# A nanobody against a NAC alpha-like UBA domain protein

The target is a nascent polypeptide-associated complex subunit alpha-like UBA domain-containing protein from Chloropicon, and the sequence used may be just one domain of it.

Target sequence: MGSHEGEVRDDSNKESQQAAQALERVTDHVEERQLDENKVHKAMVALAEADKANREAQRKREKELAAVKISAEDVEVIANEFAIDKKAAELRLREMKGDLEAALKSYFD

The starting binder was a 120-residue nanobody (VHH), numbered here sequentially along the chain rather than by an antibody scheme.

Starting sequence: QVQLQESGGGLVQPGGSLRLSCAASGSSFTINFMGWYRQDPGKGRELVALITSRGYTHYAGSVKGRFTISRDNAKNTVYLEMSSLKPEDTAVYYCNAYARVVGGRPPDFWGQGTQVTVSS

Co-folded model of the target and the binder:
Amino acid sequence: MGSHEGEVRDDSNKESQQAAQALERVTDHVEERQLDENKVHKAMVALAEADKANREAQRKREKELAAVKISAEDVEVIANEFAIDKKAAELRLREMKGDLEAALKSYFD
Amino acid sequence: QVQLQESGGGLVQPGGSLRLSCAASGSSFTINFMGWYRQDPGKGRELVALITSRGYTHYAGSVKGRFTISRDNAKNTVYLEMSSLKPEDTAVYYCNAYARVVGGRPPDFWGQGTQVTVSS
């Protein structure tokens, strides 16, 4: 009971926790205070921000790829030559900026 | 390993025709596609024509309607029929092949080149 309330609901204690982190070198000891709720919260926020950034980057990449002009005939050439589905061939062709020669060669790298 | 040998280059008048040949030889390979590239001195190689193992062809815009690539799979040979030749077609023509080879070989093989000269 007390650990849940002390860890989760102490919103007013943020500045003292940051001050405690600044004084960390005075004790020169990794104590139980270094595992305080403020450090856990910062780690969780950092993970959430990294996940959000990854999702935004993926959406941006997908939009950039979709804007690449490609030929349906070129997709079929790649798909038939390497016996892969058309969506995979289309993606590779888009990654190679619509360049059929570059796309064909990329399967050997 | 795959070795490529070009032939059929030479001197021709504008409007003339040439037929280039490229024979692939070696052991234990399967060629996925072959093509012709050309190169002017001091410049990079430019794709001219490409043909896949299933017979799909691709041409540079500057040669469409004038050049025809074809392939004889039994002989592992590719041909480039060049017609309506222009002085701009003057270059060294290189044969290229991409092949699956057992092991960690580079799959990209090149011939030594054959000179095509179209004199004005």

The site on the target comprised two helical stretches, one carrying E73, D74, V77, N80 and E81, the other L100, E101, L104 and K105, followed by loop residues F108 and D109. All structures and binding changes described here were computed, and none was measured in the lab. Every mutation was in the binder, and each variant was compared with the current lead, initially the starting design.

## CDR2 and the aromatic contacts

T52S, in CDR2, underperformed in silico. Binder T52 had hydrogen-bonded to target E81, whereas the variant could not be placed reliably on the target. Serine keeps the hydroxyl, so threonine's methyl group may have helped to orient it.

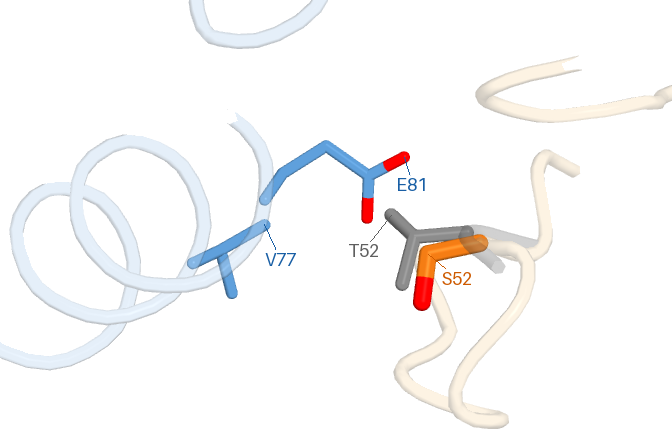
T52S laid onto the earlier design's pose near target V77 and E81, with the old side chain gray, the new one orange and target residues blue. In every panel, a dashed line is a polar contact in that particular model; the text counts only contacts that most of the models share.

F33V, in CDR1, lowered predicted affinity. The binder's phenylalanine had rested against target L104, K105 and F108, and no dependable pose emerged with valine. Although hydrophobic, valine was probably too short to cover that patch.

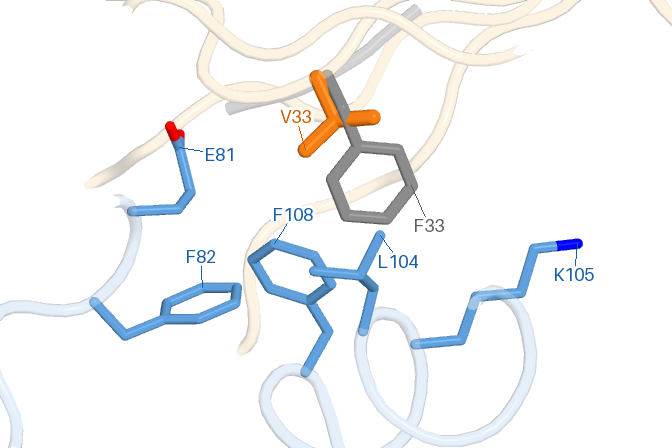
F33V with target E81, F82, L104, K105 and F108.

Predicted affinity was also lower with T52Y. The binding geometry became uncertain, leaving no clear replacement for the hydrogen bond to target E81. Tyrosine carries its hydroxyl at the end of a bulky ring, probably too far out to stand in for threonine.

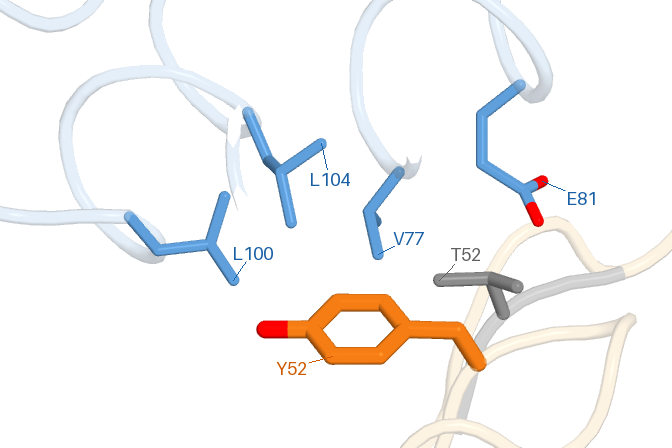
T52Y with target V77, E81, L100 and L104.

Y98E, in CDR3, underperformed the current lead in silico. The tyrosine had lain against target K105 and F108, while the variant's position was unresolved. Glutamate could in principle pair with the lysine, but losing the ring's broad packing surface seemed to matter more.

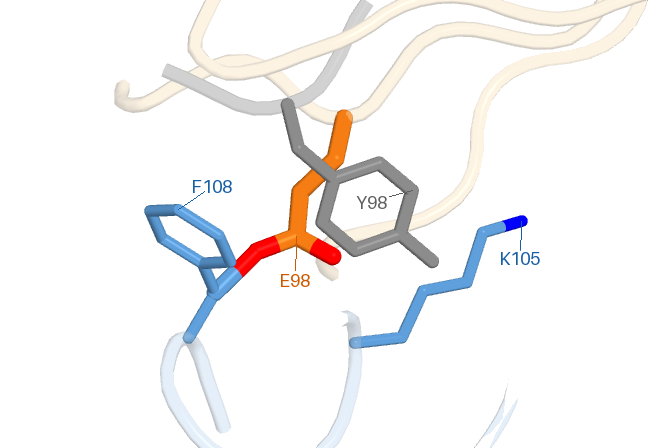
Y98E with target K105 and F108.

L50M, in CDR2, left predicted affinity about the same. Leucine had touched target L104; methionine did too and also reached target E101, while binder R54 gained a hydrogen bond to the backbone of target N80. A flexible hydrophobic chain apparently fitted, but the added contacts brought no clear benefit, and leucine stayed.

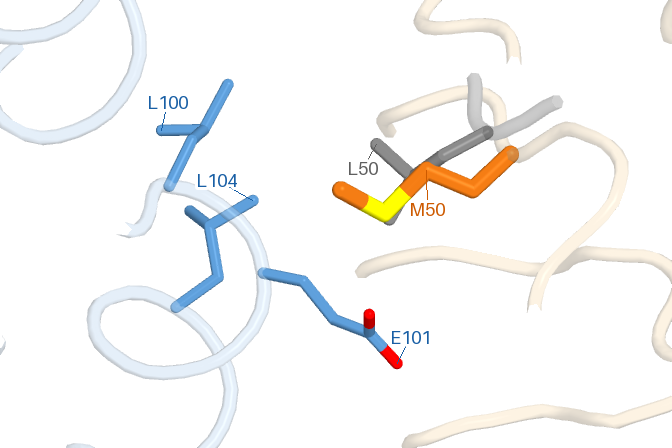
L50M with target L100, E101 and L104.

## The CDR3 loop

R105P outperformed the starting design in silico and became the current lead. Neither arginine nor proline at this binder position held a steady contact with the target, but the pose shifted. Binder R54 gave up packing on target N80 and gained packing and a backbone hydrogen bond with target E81, while binder Y56 picked up N80. Binder Y37 lost its hydrogen bond to target K105, and binder L47 its contact with target E101. Proline restricts the backbone, so it may have acted indirectly through the loop's shape.

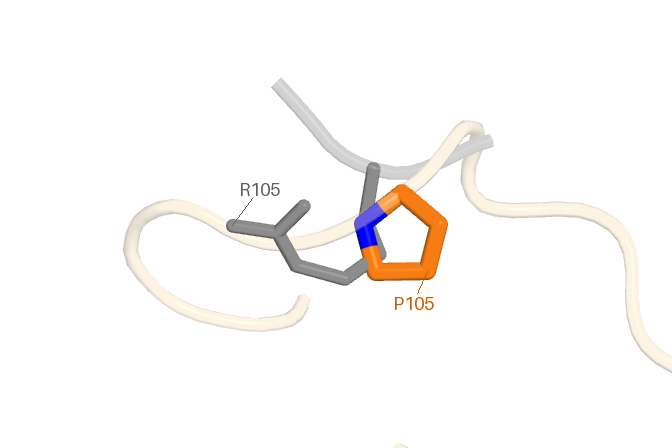
R105P with the old binder laid onto the new pose and no target residue near enough to draw.

## CDR2 along the target's E81 helix

With R54A, predicted affinity fell below that of the new lead. Binder R54 had packed against target E81 and formed hydrogen bonds with it involving the backbone of each partner. The alanine variant had no trustworthy pose. Arginine's long side chain probably supplied useful packing, and its positive charge may have suited this acidic surface.

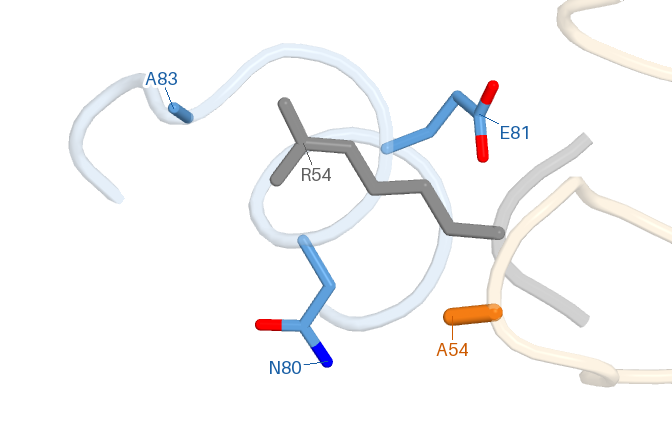
R54A with target N80, E81 and A83.

Y56E underperformed in silico. The binder's tyrosine had spanned target V77, N80 and E81, and with glutamate the docking was uncertain. The mutation removed a ring and put a negative charge near an acidic helix, either of which could have been costly.

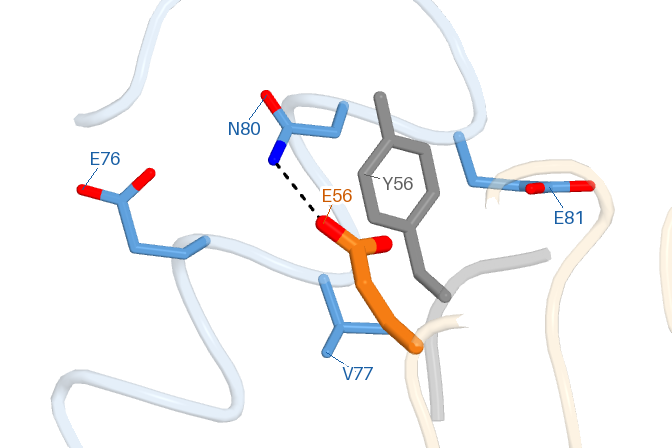
Y56E with target E76, V77, N80 and E81.

T52D gave much lower predicted affinity. In the current lead, binder T52 both hydrogen-bonded to and packed against target E81; the aspartate variant found no convincing placement. A charged aspartate cannot donate that hydrogen bond and would be expected to repel the glutamate.

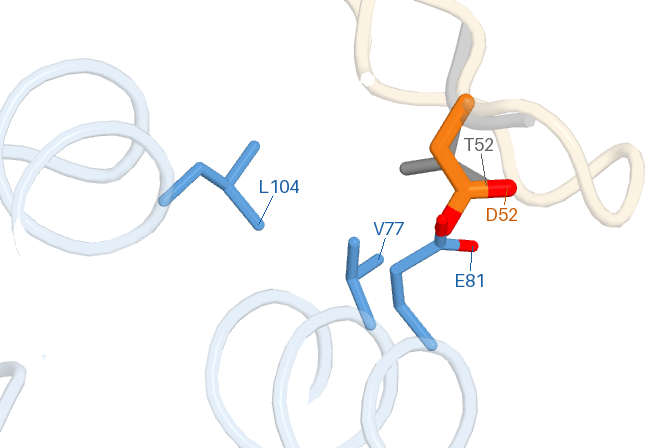
T52D laid onto the earlier design's pose, with target V77, E81 and L104.

T52S, now made on the lead carrying R105P, underperformed by a wide margin in silico. Again, threonine's contacts with target E81 gave way to an uncertain pose. Together, the serine, tyrosine and aspartate results suggested that this position needed both threonine's hydroxyl and its compact, branched shape.

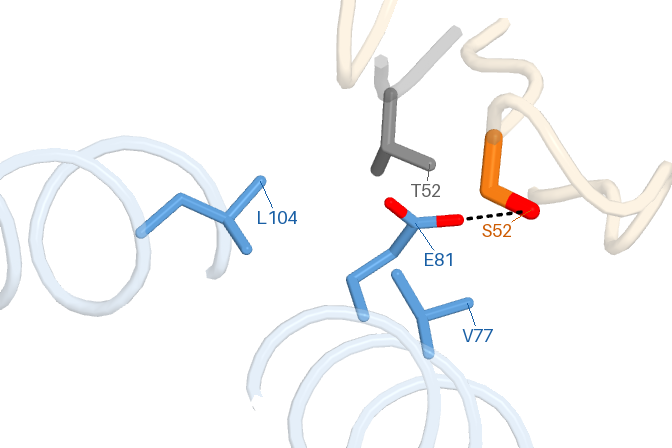
T52S with target V77, E81 and L104.

Predicted affinity dropped with Y56W. Tyrosine's packing across target V77, N80 and E81 had no reliably modelled counterpart in the variant. Being aromatic was apparently not enough: tryptophan is larger and, like glutamate, lacks tyrosine's phenol group.

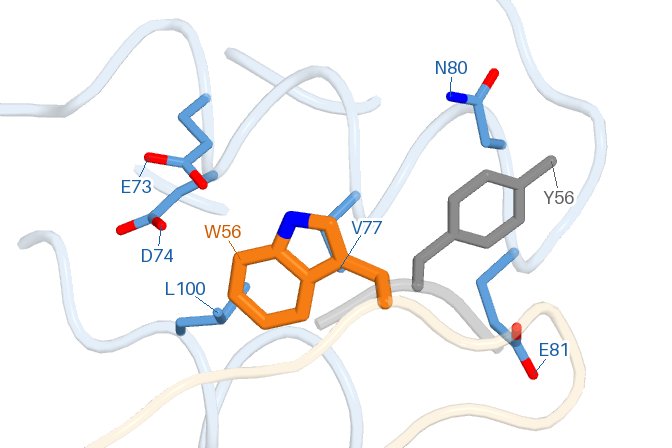
Y56W with target E73, D74, V77, N80, E81 and L100.

S53V underperformed in silico as well. Binder S53 had hydrogen-bonded to target E81 through both its backbone and its side chain, and the valine variant could not be positioned with confidence. Either the missing hydroxyl or the added branching could have been responsible.

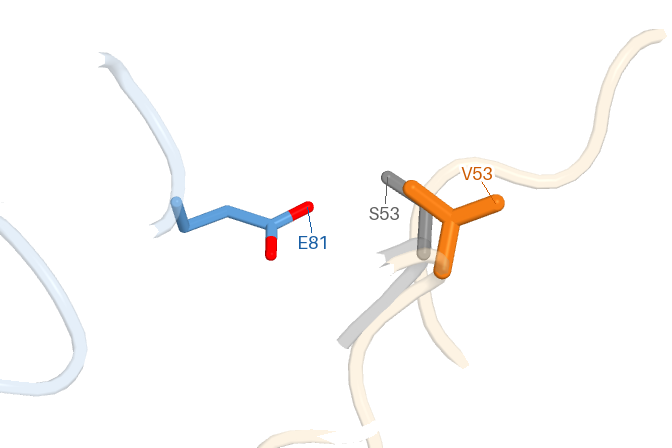
S53V with target E81.

## Around the target's L104

L50F reduced predicted affinity sharply. The binder's leucine had sat against target L104, but phenylalanine yielded no credible pose. Since methionine had been tolerated, the space probably accepted an aliphatic chain more readily than a wide, rigid ring.

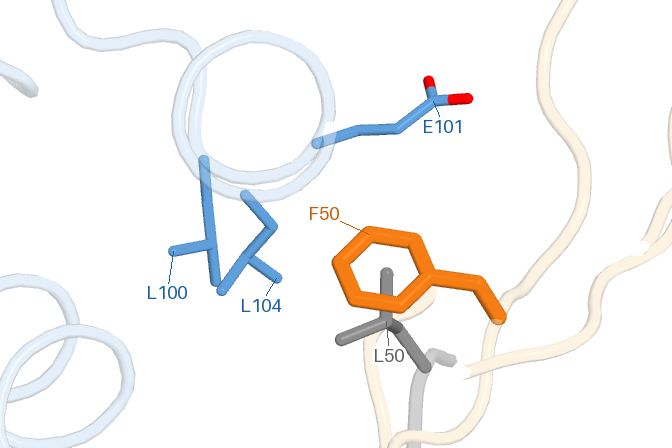
L50F with target L100, E101 and L104.

F33N fell far below the current lead in predicted affinity. Binder F33 by then packed against target E101, L104 and K105, and with asparagine the arrangement was unresolved. As with valine, the likely cost was lost nonpolar surface, which can cover both a leucine and the hydrocarbon stems of charged residues.

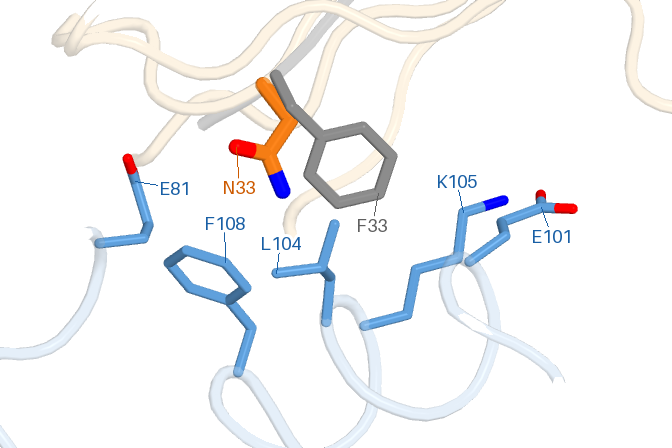
F33N with target E81, E101, L104, K105 and F108.

## Position 53 and the target's E81

S53F underperformed in silico. Serine's hydrogen bonds to target E81 could not be traced in the variant, whose placement was unreliable. Like valine, phenylalanine added bulk where the binder's backbone approached the target closely.

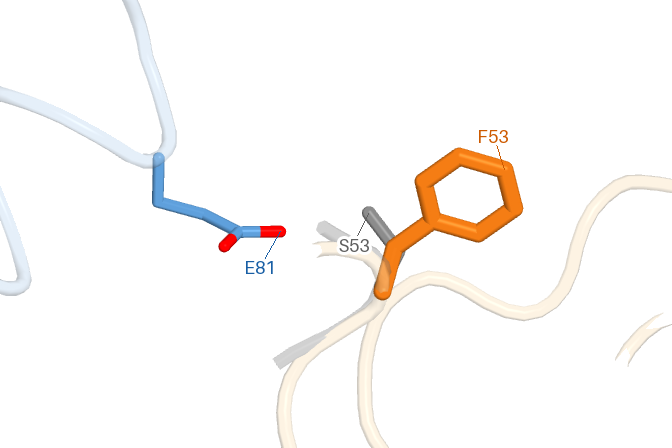
S53F with target E81.

S53A raised predicted affinity and joined R105P in the current lead. Alanine kept the backbone hydrogen bond to target E81 and lost the side-chain one. The hydroxyl was therefore dispensable, which pointed to size as the problem with valine and phenylalanine. The contacts alone did not explain why alanine did better than serine.

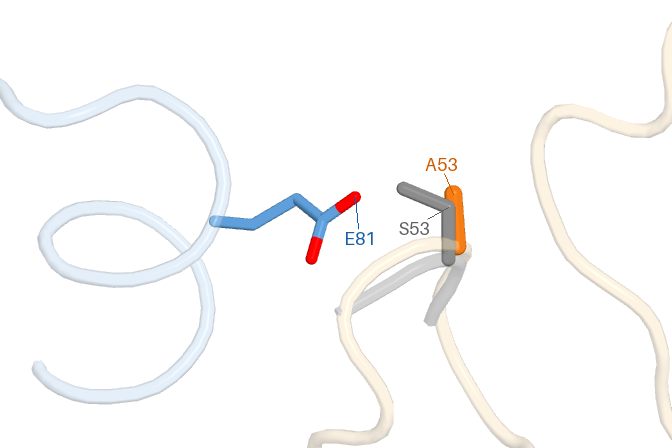
S53A with target E81.

## CDR1 and CDR3 at the end of the target chain

N32L, in CDR1, outperformed the current lead in silico and was carried forward. Both asparagine and leucine packed against target F108. The partner was unchanged, but a hydrocarbon side chain plausibly suited the aromatic ring better than a polar amide, which is costly to strip of water.

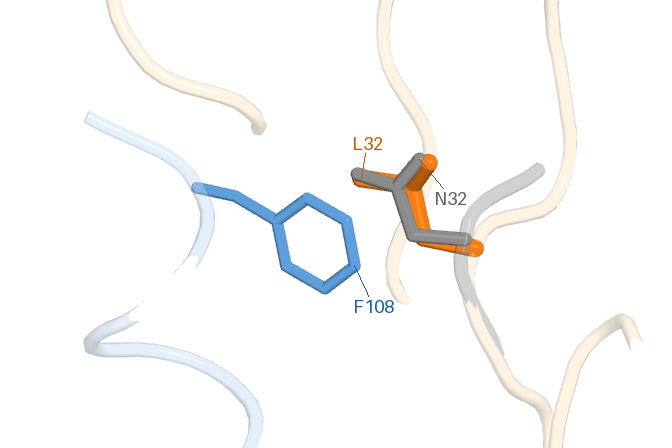
N32L with target F108.

G104L, in CDR3, made no clear difference to predicted affinity and was not kept. Neither glycine nor leucine at this binder position touched the target consistently, so the added hydrophobic surface presumably had nothing to cover.

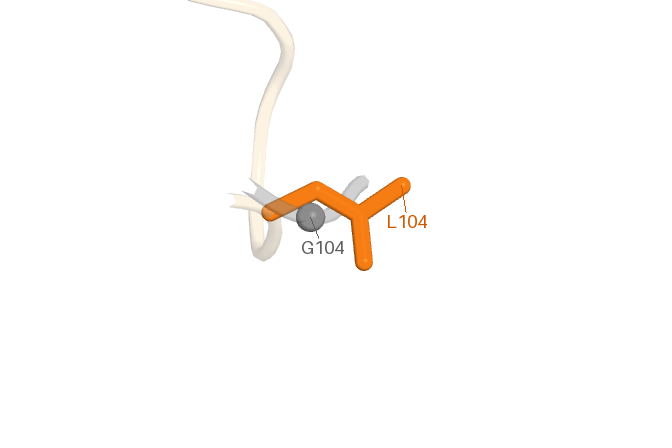
G104L, with no target residue near enough to draw.

Predicted affinity was lower with D108E, also in CDR3. Like the binder's aspartate, glutamate formed a salt bridge with target K105 while lying close to the like-charged target E101. Binder F33 also gained a contact with target F108. These contacts did not account for the decline, though the longer side chain may have balanced attraction and repulsion less well.

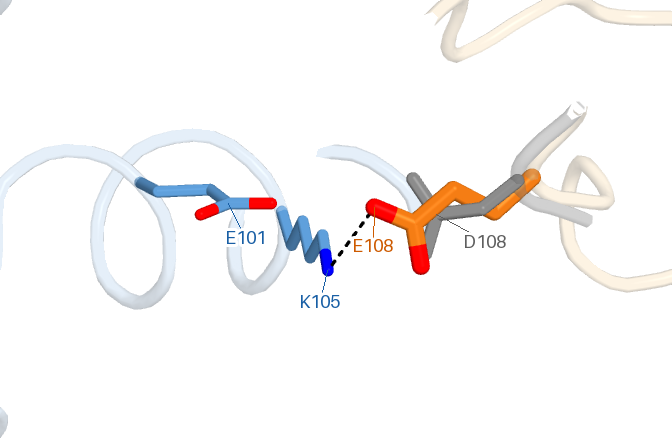
D108E with target E101 and K105.

## What this target wants from a binder

The best design overall was N32L+S53A+R105P. Its predicted affinity was far higher than that of the starting design, although its modelled interface was only moderately confident.

Final sequence: QVQLQESGGGLVQPGGSLRLSCAASGSSFTILFMGWYRQDPGKGRELVALITARGYTHYAGSVKGRFTISRDNAKNTVYLEMSSLKPEDTAVYYCNAYARVVGGPPPDFWGQGTQVTVSS

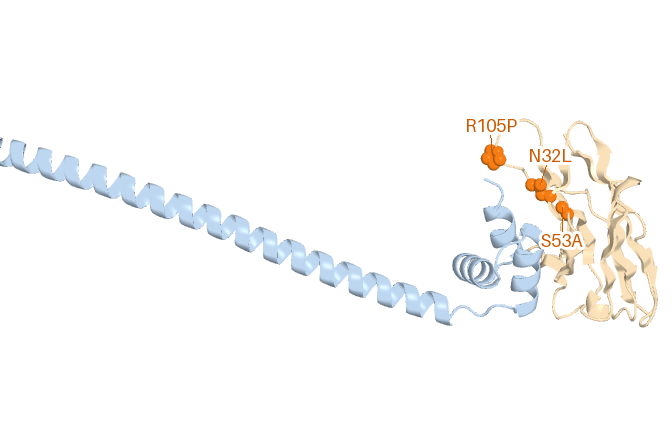
The whole final complex, with the target pale blue, the binder pale orange and side chains that differ from the start as orange spheres.

Around target E81, the predictions favored a closely fitted CDR2: threonine at binder position 52 for hydrogen bonding and packing, a small alanine at 53 with its backbone bonded to the glutamate, arginine at 54, and tyrosine at 56 lying across target V77, N80 and E81.

Around target L104, K105 and F108, they favored nonpolar coverage, with aromatic rings at binder positions 33 and 98, leucine at 32, and leucine or methionine at 50. In CDR3, proline was preferred to arginine at binder position 105 despite making no steady contact, and aspartate to glutamate at binder position 108, opposite target K105.

The final model also had hydrogen bonds from binder Y37 to target E101 and from binder H58 to target D74, a salt bridge between binder K64 and target E73, and packing of binder H58 on target L100 and binder P106 on target F108. These binder positions were never varied, so their importance remained untested.

The predictions argued against acidic side chains at binder positions 52, 56 and 98, larger rings at 50 and 56, added bulk at 52 and 53, and smaller side chains at 33, 52 and 54. Throughout, they favored matching each side chain's size and chemistry to its spot over simply adding contacts.